Side-chain changes in a nanobody against a ThiS family protein

The surface covered by the starting nanobody was a stretch of strands and loops on a ThiS family protein from unclassified Chloroflexota. It combined nonpolar side chains and exposed backbone with several arginines, and it extended into the tail at the target's C terminus. All structures and binding outcomes described here came from computation, and none from experiment.

The target sequence was: MNVLVEFAGISRVLTGVRDLPFSLEPGTSYRDLIRQLGTRFPALVGQVITPDGDALIPENKIALNGRRMIQESEMDTFPCEGDRLVLMSILAGG

The starting nanobody sequence was: QVQLVESGGGLVQAGGSLRLSCAASGSISDVIFMGWYRQAPGKQRELVAAIFSDGSTIYADSVKGRFTLSRDNAKNTVYLQMNSLKPEDTAVYYCNVDKGPQYWGQGTQVTVSS

The two are predicted to dock like this:
């Protein structure tokens, strides 16, 4: 299963890339993806991803296909083939 | 890089409407999204709406169903149609372009009186 992850704002700065295609095994949840992102880009941990590596710090969201933000209650649900996932912040600091 | 010019703010009674415009100049290729954030006094600047490169849009829950973001690609301009305005919508509205680095307009005041 293939998804595209795009990095907006501070996530782009911390990762150094605009986007990255992911080939995910079946049964990979959003929580699992967050863990993979933290492993792939350690700079996200503590800034965008919680120190435990399994959740987003609350200001940071995954926007699904430009339609909605993935809610905390949905983190154990699964992305689909061809999904576009934007890692972004709903707050902008000065 | 990218320069942004907002217009359309003002004073309006609750239940009223305003349309904000933001014209972008410079290169907007490789943009992740364009849109609007807002900042009320004593609060952080928060997302209102964003339009992505494929034309899809997202909205903050507090404005969903009342605000509509659209883009005129020929003019490199985004529009925020704000309907059914409420006093809690009172804020400075900032146009934003996110290419990784973020670019901001100077802000336009929207004031909704009860």
């Amino acid at each position: 299963m293939n998804v595209l992850v795009e990095f907006a704002g501070i996530s782009r700065v911390l990762t150094g890339v605009r986007d990255l295609p992911f080939s995910l095994e079946p049964g990979t949840s959003y929580r699992d993806l967050i863990r993979q992102l933290g492993t792939r880009f350690p700079a996200l941990v503590g800034q965008v991803i919680t120190p435990d590596g399994d959740a987003l710090i609350p200001e940071n969201k995954i926007a699904l296909n430009g339609r909605r933000m993935i809610q905390e209650s949905e983190m154990d649900t699964f992305p689909c083939e061809g999904d576009r996932l934007v890692l972004m912040s709903i707050l902008a600091g000065g | 890089q990218v320069q942004l010019v907002e217009s359309g703010g003002g004073l309006v009674q609750a239940g009223g409407s305003l349309r904000l415009s933001c014209a972008a100049s410079g290169s907007i290729s490789d943009v992740i999204f364009m849109g609007w954030y807002r900042q009320a006094p004593g609060k952080q600047r928060e997302l209102v709406a964003a339009i992505f490169s494929d034309g899809s849009t997202i909205y903050a829950d507090s404005v969903k169903g009342r605000f509509t973001l659209s883009r005129d690609n020929a003019k490199n301009t985004v529009y925020l149609q704000m309907n059914s305005l409420k006093p809690e919508d009172t804020a400075v509205y900032y146009c934003n372009v996110d290419k990784g680095p973020q670019y901001w307009g100077q802000g336009t005041q929207v004031t909704v009186s009860s």

Residues are numbered sequentially along each chain, without an antibody numbering scheme. In the starting model, the binder's CDR1 loop lay against target A8, R18 and M88. CDR2 covered target G66 through M69, along with R84, V86 and M88, while CDR3 reached target A8 and G9. Binder framework residues held the target's tail from S89 to A92. Each variant was made from the baseline, meaning the best design up to that point, and was compared with it.

The first variant changed K to N at position 99 and Q to D at position 102, both in CDR3, and was predicted to boost binding. Binder K99 had only grazed target R12 and R18, whereas N99 rested against target A8 and hydrogen-bonded to the backbone of S89. Binder D102 lost the glutamine's faint contact with target G9. Making the loop more negative near arginines may have helped, although neither change was tested alone. Both entered the baseline.

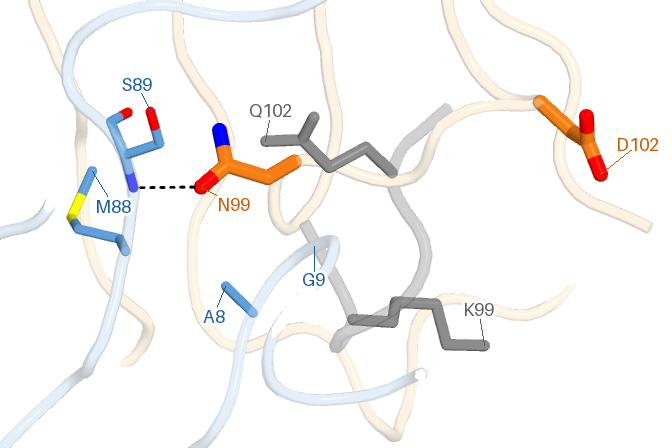
K to N at 99 and Q to D at 102 near target A8, G9, M88 and S89, with the old binder laid onto the new pose, old side chains in gray, new ones in orange and target residues in blue. In every panel, a dashed line is a polar contact in that particular model; the text counts only contacts that most of the models share.

A change of T to I at position 57, in CDR2, scored below the baseline. Binder T57 had formed a backbone-to-backbone hydrogen bond with target G66, but I57 only brushed G66 and R67. Farther away, binder D98 lost a salt bridge to target R12. The pattern suggested a small disturbance in how the binder sat, and threonine was retained.

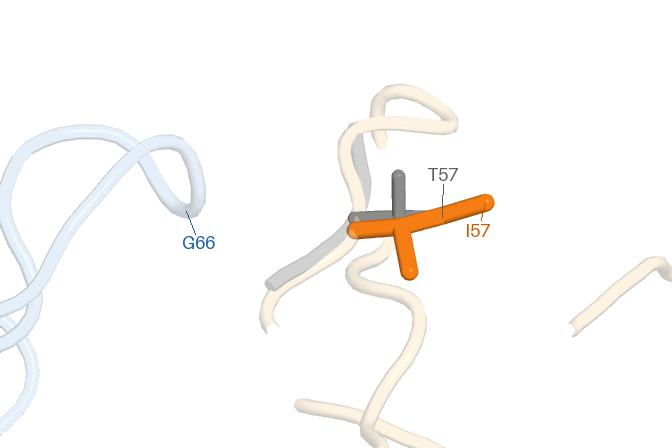
T to I at position 57, beside target G66.

Changing S to G at position 56 was predicted to boost binding. The serine had lain against target G66 and hydrogen-bonded to its backbone, while the glycine made only glancing contact there. The contacts therefore did not explain the gain. Glycine permits backbone angles that are costly for other residues, so it may have eased the CDR2 turn. G56 was carried forward.

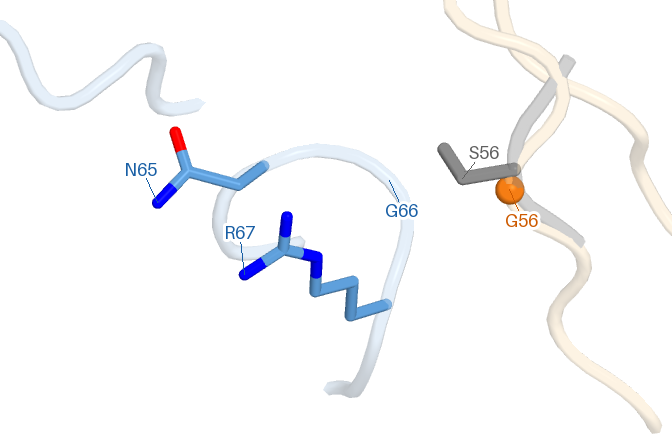
S to G at position 56, with target N65, G66 and R67.

The next variant combined D to E at position 30 with N to H at position 99, and it scored below the baseline. In CDR1, E30 preserved the aspartate's backbone hydrogen bond and salt bridge to target R18. Binder N99 no longer had a persistent partner in the current baseline, and H99 merely skimmed target R12. These similar contacts offered no clear cause, and both changes were dropped.

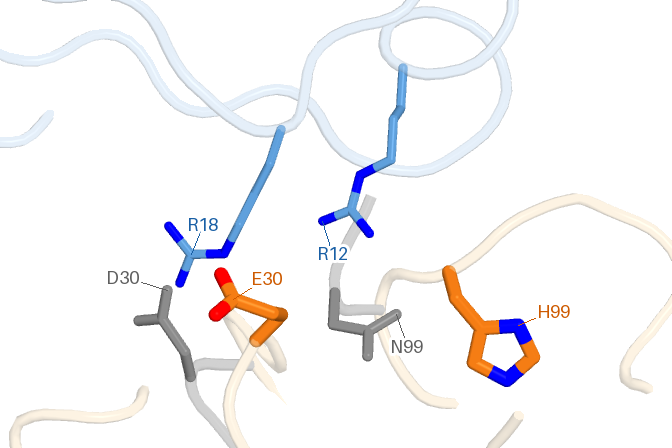
D to E at 30 and N to H at 99 near target R12 and R18, with the old binder laid onto the new pose.

T to I at position 57 was tried again, now beside G56, and scored about level with the baseline. This time the backbone hydrogen bond to target G66 survived, and binder N99 gained a hydrogen bond to target R18. Together, the two results suggested that the backbone contact mattered more than the side chain at 57. The baseline kept T57.

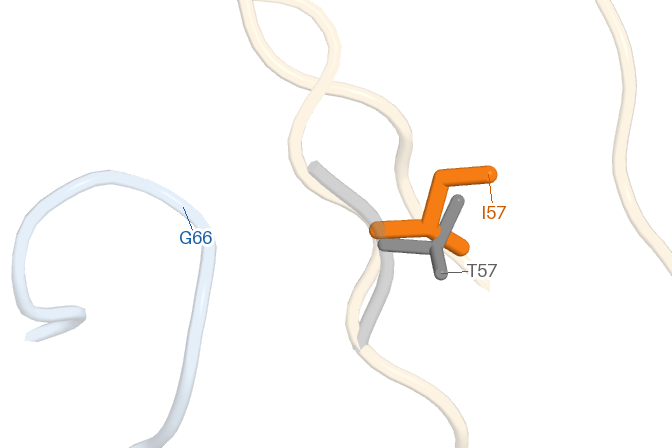
T to I at position 57 in the G56 background, beside target G66.

With P to V at position 101, in CDR3, binding was predicted to diminish. Neither residue touched the target consistently, so the interface gave no direct explanation. Proline restricts the backbone and may have helped set the shape of the loop. It stayed in place.

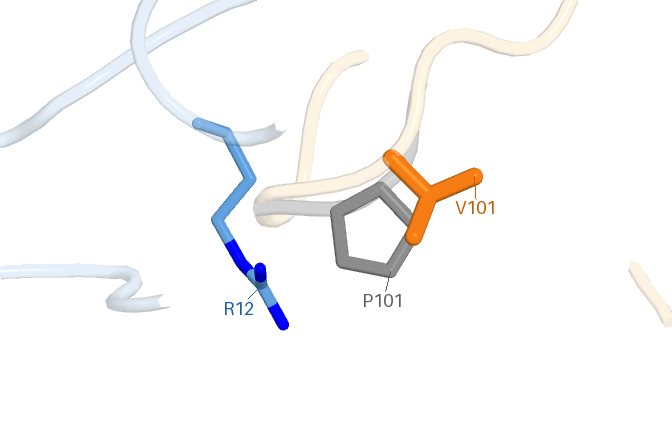
P to V at position 101, with target R12.

A variant carrying I to W at position 32, D to Y at position 98 and G to W at position 100 scored far below the baseline. It could not be placed reliably on the target. Previously, binder I32 had nestled against target E6, R18 and V86, D98 had grazed target A8 and G9, and G100 had lacked a regular partner. The large aromatic rings may have crowded the interface, but the effect could not be assigned to any one of them. None was kept.

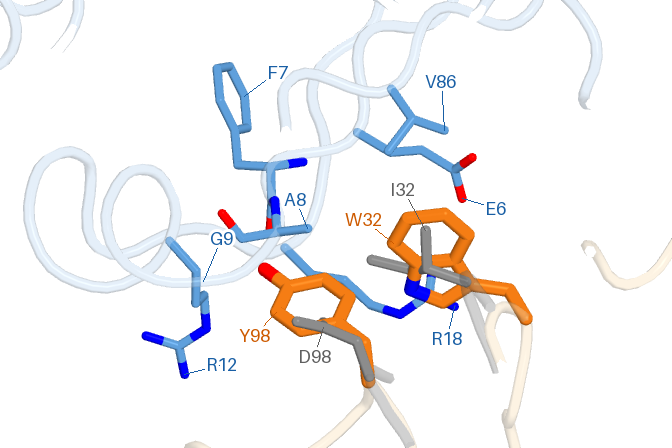
I to W at 32 and D to Y at 98, laid onto the earlier design's pose, with target E6, F7, A8, G9, R12, R18 and V86.

P to A at position 101 also scored below the baseline. Like proline, alanine stayed clear of the target, although the backbone of binder G100 gained a hydrogen bond to target R12. Since both valine and alanine fared worse, a structural role for the proline became more plausible, and it was again retained.

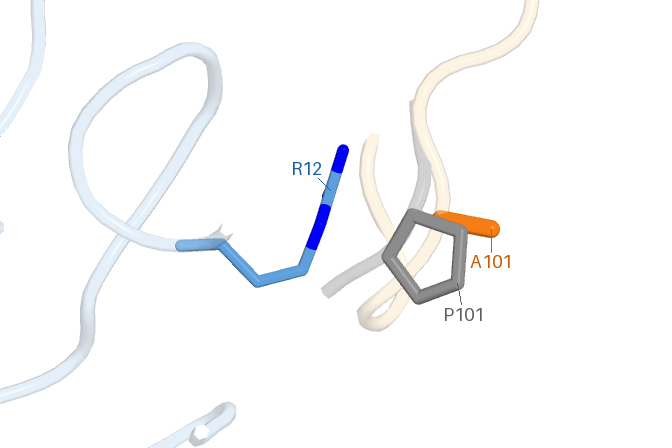
P to A at position 101, with target R12.

Changing F to T at position 52 and D to N at position 98 was predicted to diminish binding sharply. No dependable model of the complex emerged. In CDR2, binder F52 had spanned target A63, G66, V86 and M88, a largely nonpolar patch too broad for threonine to cover. That loss seemed a likelier cause than altering D98, which only skirted target A8 and G9, but the changes were not separated. Both were discarded.

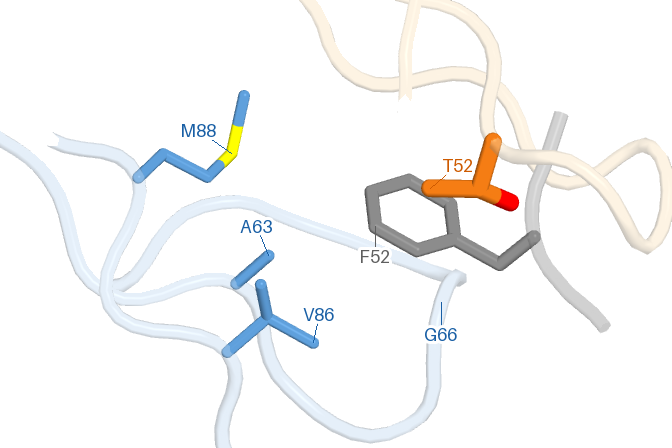
F to T at position 52, with target A63, G66, V86 and M88.

I to N at position 32, together with P to W at position 101, scored far below the baseline. Binder N32 still touched target E6 and formed hydrogen bonds to the backbone of F7 and R18, but it gave up the isoleucine's nonpolar contact with V86. Binder W101 reached target G9, I10 and A92, where proline had made no lasting contact. The new interactions apparently could not offset what the old residues had supplied, and the baseline stood.

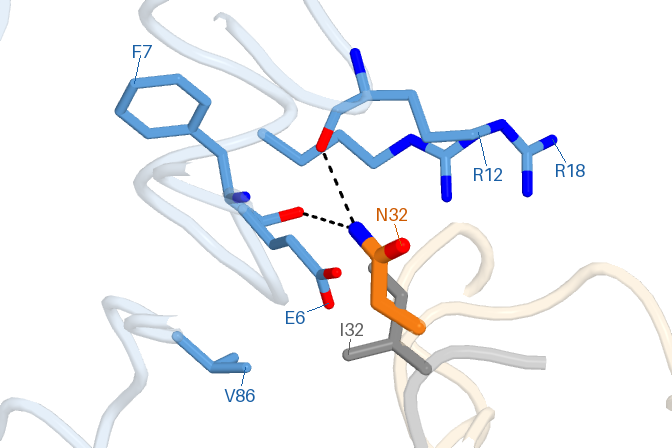
I to N at position 32, with target E6, F7, R12, R18 and V86.

The single change of F to D at position 33, in CDR1, was predicted to diminish binding greatly. The phenylalanine had lain against target A8 and M88. Aspartate formed a salt bridge with target R18, but also came close to the like charge of E6, and binder D30 and I32 lost contacts with R18. A salt bridge seemed poor compensation for lost nonpolar packing and added repulsion. F33 was retained.

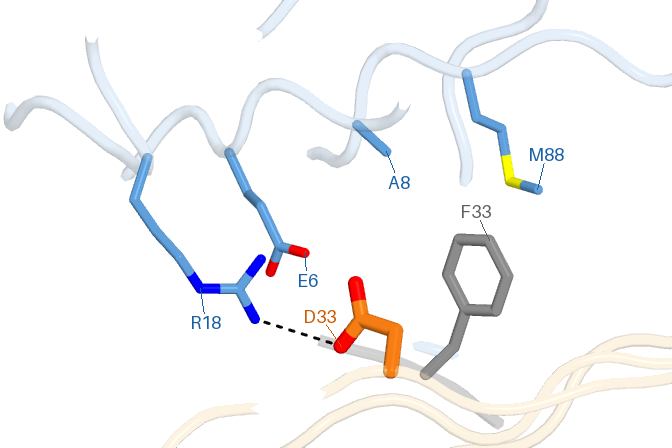
F to D at position 33, with target E6, A8, R18 and M88.

G to L at position 100 left predicted binding essentially unchanged. Leucine leaned against target R12, whereas glycine had had no consistent partner. There was evidently room for a side chain here, but nonpolar contact with the arginine brought no clear benefit, and the change was not adopted.

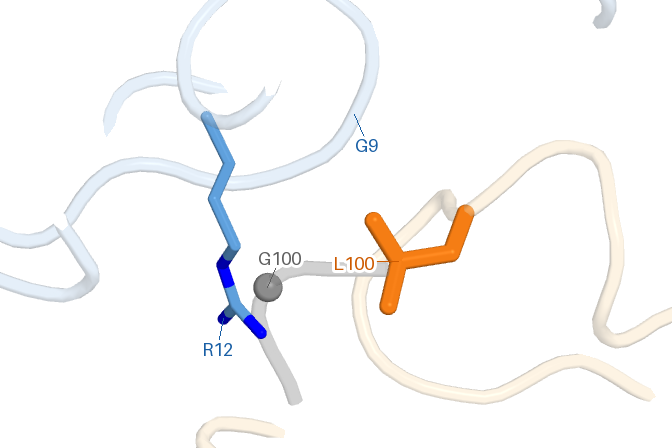
G to L at position 100 near target G9 and R12, with the old binder laid onto the new pose.

The pairing of I to K at position 32 and N to Y at position 99 scored far below the baseline. Binder K32 made a salt bridge with target D19 in place of the isoleucine's packing against E6, R18 and V86. Binder Y99 only brushed target R18, and D30 lost its backbone hydrogen bond to that arginine. The lysine may have unsettled CDR1, although the tyrosine could also have contributed. Neither was kept.

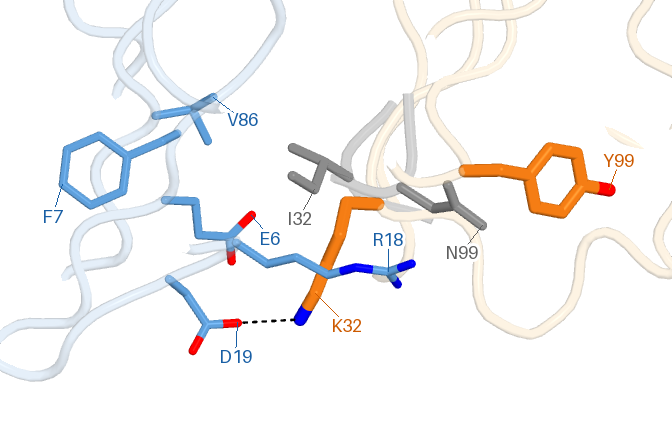
I to K at 32 and N to Y at 99, with target E6, F7, R18, D19 and V86.

For F to G at position 33, I to V at position 58 and G to Y at position 100, binding was predicted to diminish steeply. The binder shifted on the target, and neither G33 nor Y100 found a stable contact. In CDR2, binder I58 had covered target A63 and G66 through M69, but V58 touched only M69. Shrinking two nonpolar side chains probably removed support for the original pose. The variant was set aside.

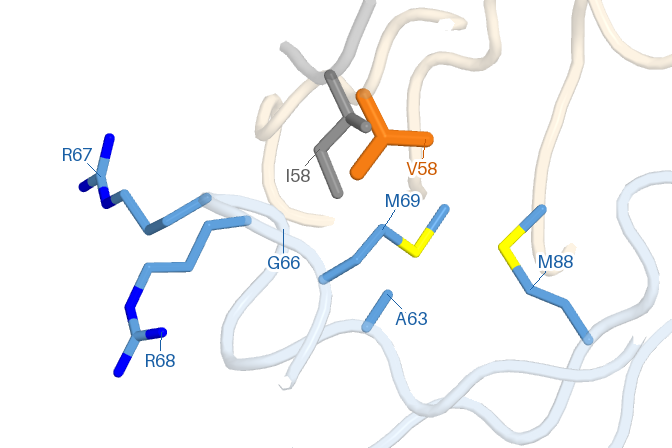
I to V at position 58, with target A63, G66, R67, R68, M69 and M88.

A variant with T to S at position 57, I to L at position 58 and P to A at position 101 scored below the baseline. Binder S57 kept the backbone bond to target G66. Binder L58 held on to target R67, R68 and M69 but lost A63 and G66, while A101 grazed target R12. Leucine's different branching may have fitted less well, though the alanine had already scored worse by itself. The baseline was unchanged.

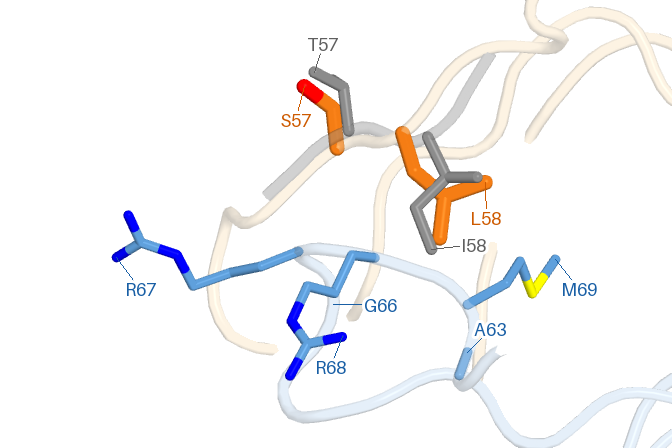
T to S at 57 and I to L at 58, with target A63, G66, R67, R68 and M69.

Changing I to R at position 58, D to S at position 98 and P to D at position 101 was predicted to diminish binding severely. The binder's placement became uncertain, so no new contacts could be trusted. Arginine would have brought positive charge to where isoleucine had lain against target R67 and R68. Repulsion was one possible cause, and loss of the CDR3 proline was another. All three changes were dropped.

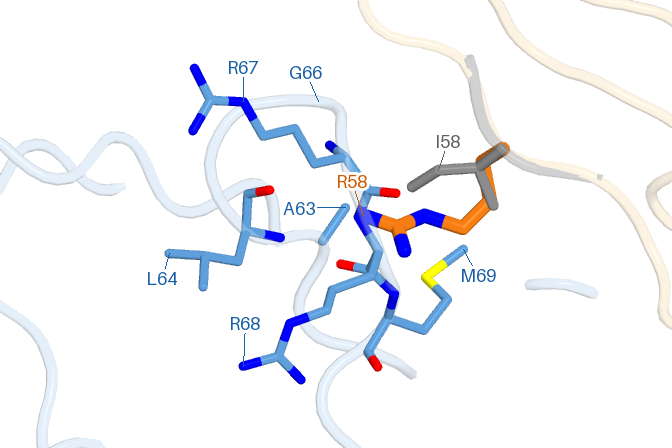
I to R at position 58, laid onto the earlier design's pose, with target A63, L64, G66, R67, R68 and M69.

F to I at position 33, T to I at position 57 and N to G at position 99 together scored below the baseline. Binder I33 kept contact with target M88 but lost A8. Binder I57 preserved the backbone bond to target G66, and G99 just reached target R12. The loss was milder than with aspartate or glycine at 33, consistent with a need for nonpolar bulk there, although the accompanying changes blurred the comparison. Nothing was carried forward.

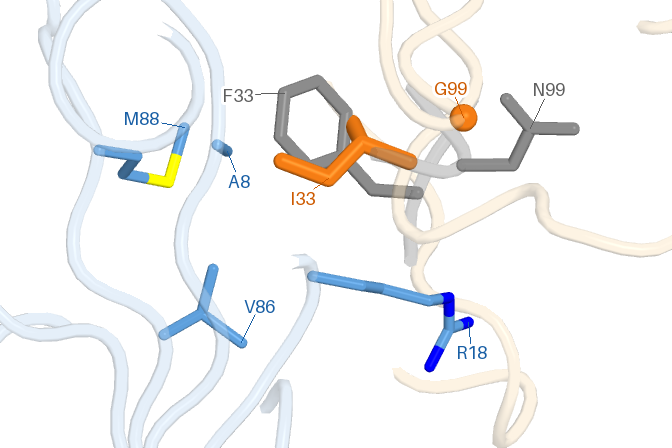
F to I at 33 and N to G at 99, with target A8, R18, V86 and M88.

With F to N at position 52 and N to W at position 99, the design scored far below the baseline. It had no trustworthy bound arrangement. As with threonine, a small polar residue had replaced the ring covering target A63, G66, V86 and M88. The repetition pointed to binder F52 as an anchor, though the bulky tryptophan might have shared responsibility. The baseline stood.

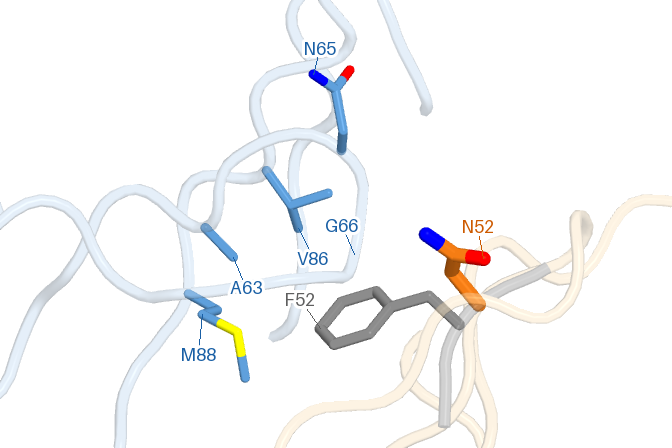
F to N at position 52, with target A63, N65, G66, V86 and M88.

The combination of D to N at position 54, D to Q at position 98 and G to D at position 100 was predicted to boost binding. In CDR2, N54 exchanged a salt bridge with target R84 for a hydrogen bond to the backbone of target N65. Binder Q98 settled against target A8 and hydrogen-bonded to the backbone of G9, residues the aspartate had only grazed. Binder D100, where glycine had lacked a partner, lay against target R12 and R18 and formed a salt bridge with R12. Binder N99 also gained hydrogen bonds to both arginines, and D102 gained a salt bridge to target R12. This polar network plausibly accounted for the improvement, although no change was isolated. All three were kept.

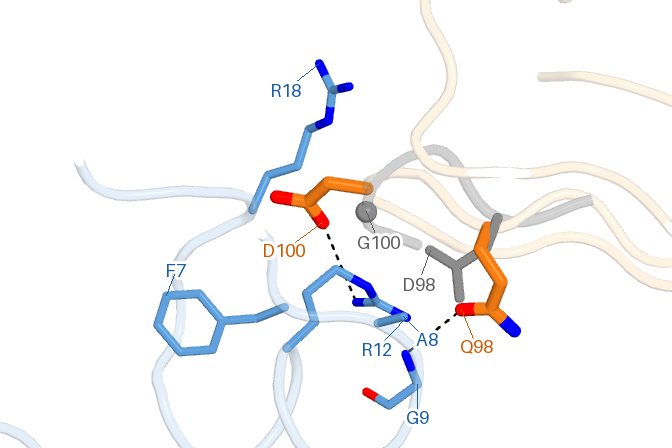
D to Q at 98 and G to D at 100, with target F7, A8, G9, R12 and R18.

That variant was the best overall, scoring far above the starting design with a confidently modelled interface. It differed from the start by N54, G56, Q98, N99, D100 and D102.

Its sequence was: QVQLVESGGGLVQAGGSLRLSCAASGSISDVIFMGWYRQAPGKQRELVAAIFSNGGTIYADSVKGRFTLSRDNAKNTVYLQMNSLKPEDTAVYYCNVQNDPDYWGQGTQVTVSS

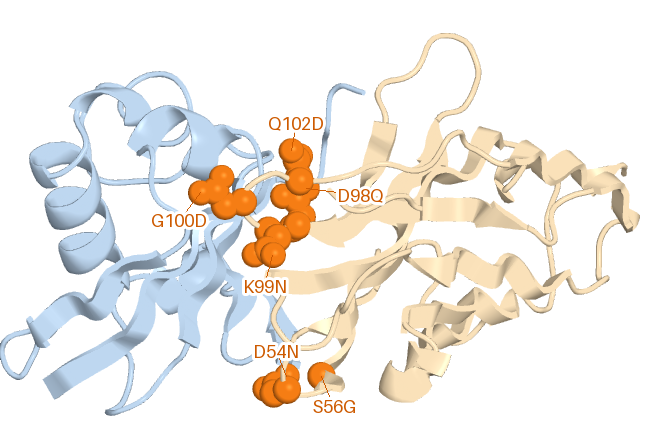
The final complex, with the target in pale blue, the binder in pale orange and the side chains that differ from the start as orange spheres.

For this target, the predictions favored a nonpolar core with polar edges. The core needed aromatic side chains at binder positions 33 and 52 over target V86 and M88, with isoleucine at 32 against target E6, R18 and V86 and at 58 against target A63 and G66 through M69. Of these, only position 33 was changed alone. Binder Y37, Q44, R45, L47 and W104 held the target's tail in the final model, but were never varied.

At the edges, the predictions favored glycine at binder position 56, an intact backbone bond from 57 to target G66, and asparagine at 54 within the combination tested. In CDR3 they favored amides at 98 and 99, aspartates at 100 and 102 facing target R12, and proline at 101 despite its lack of direct contact. The things to avoid were small, polar or charged replacements in the core, negative charge near target E6, and probably positive charge beside target R67 and R68. Every variant that put a large aromatic residue into CDR3 also scored far lower, though always in company with a change to the core.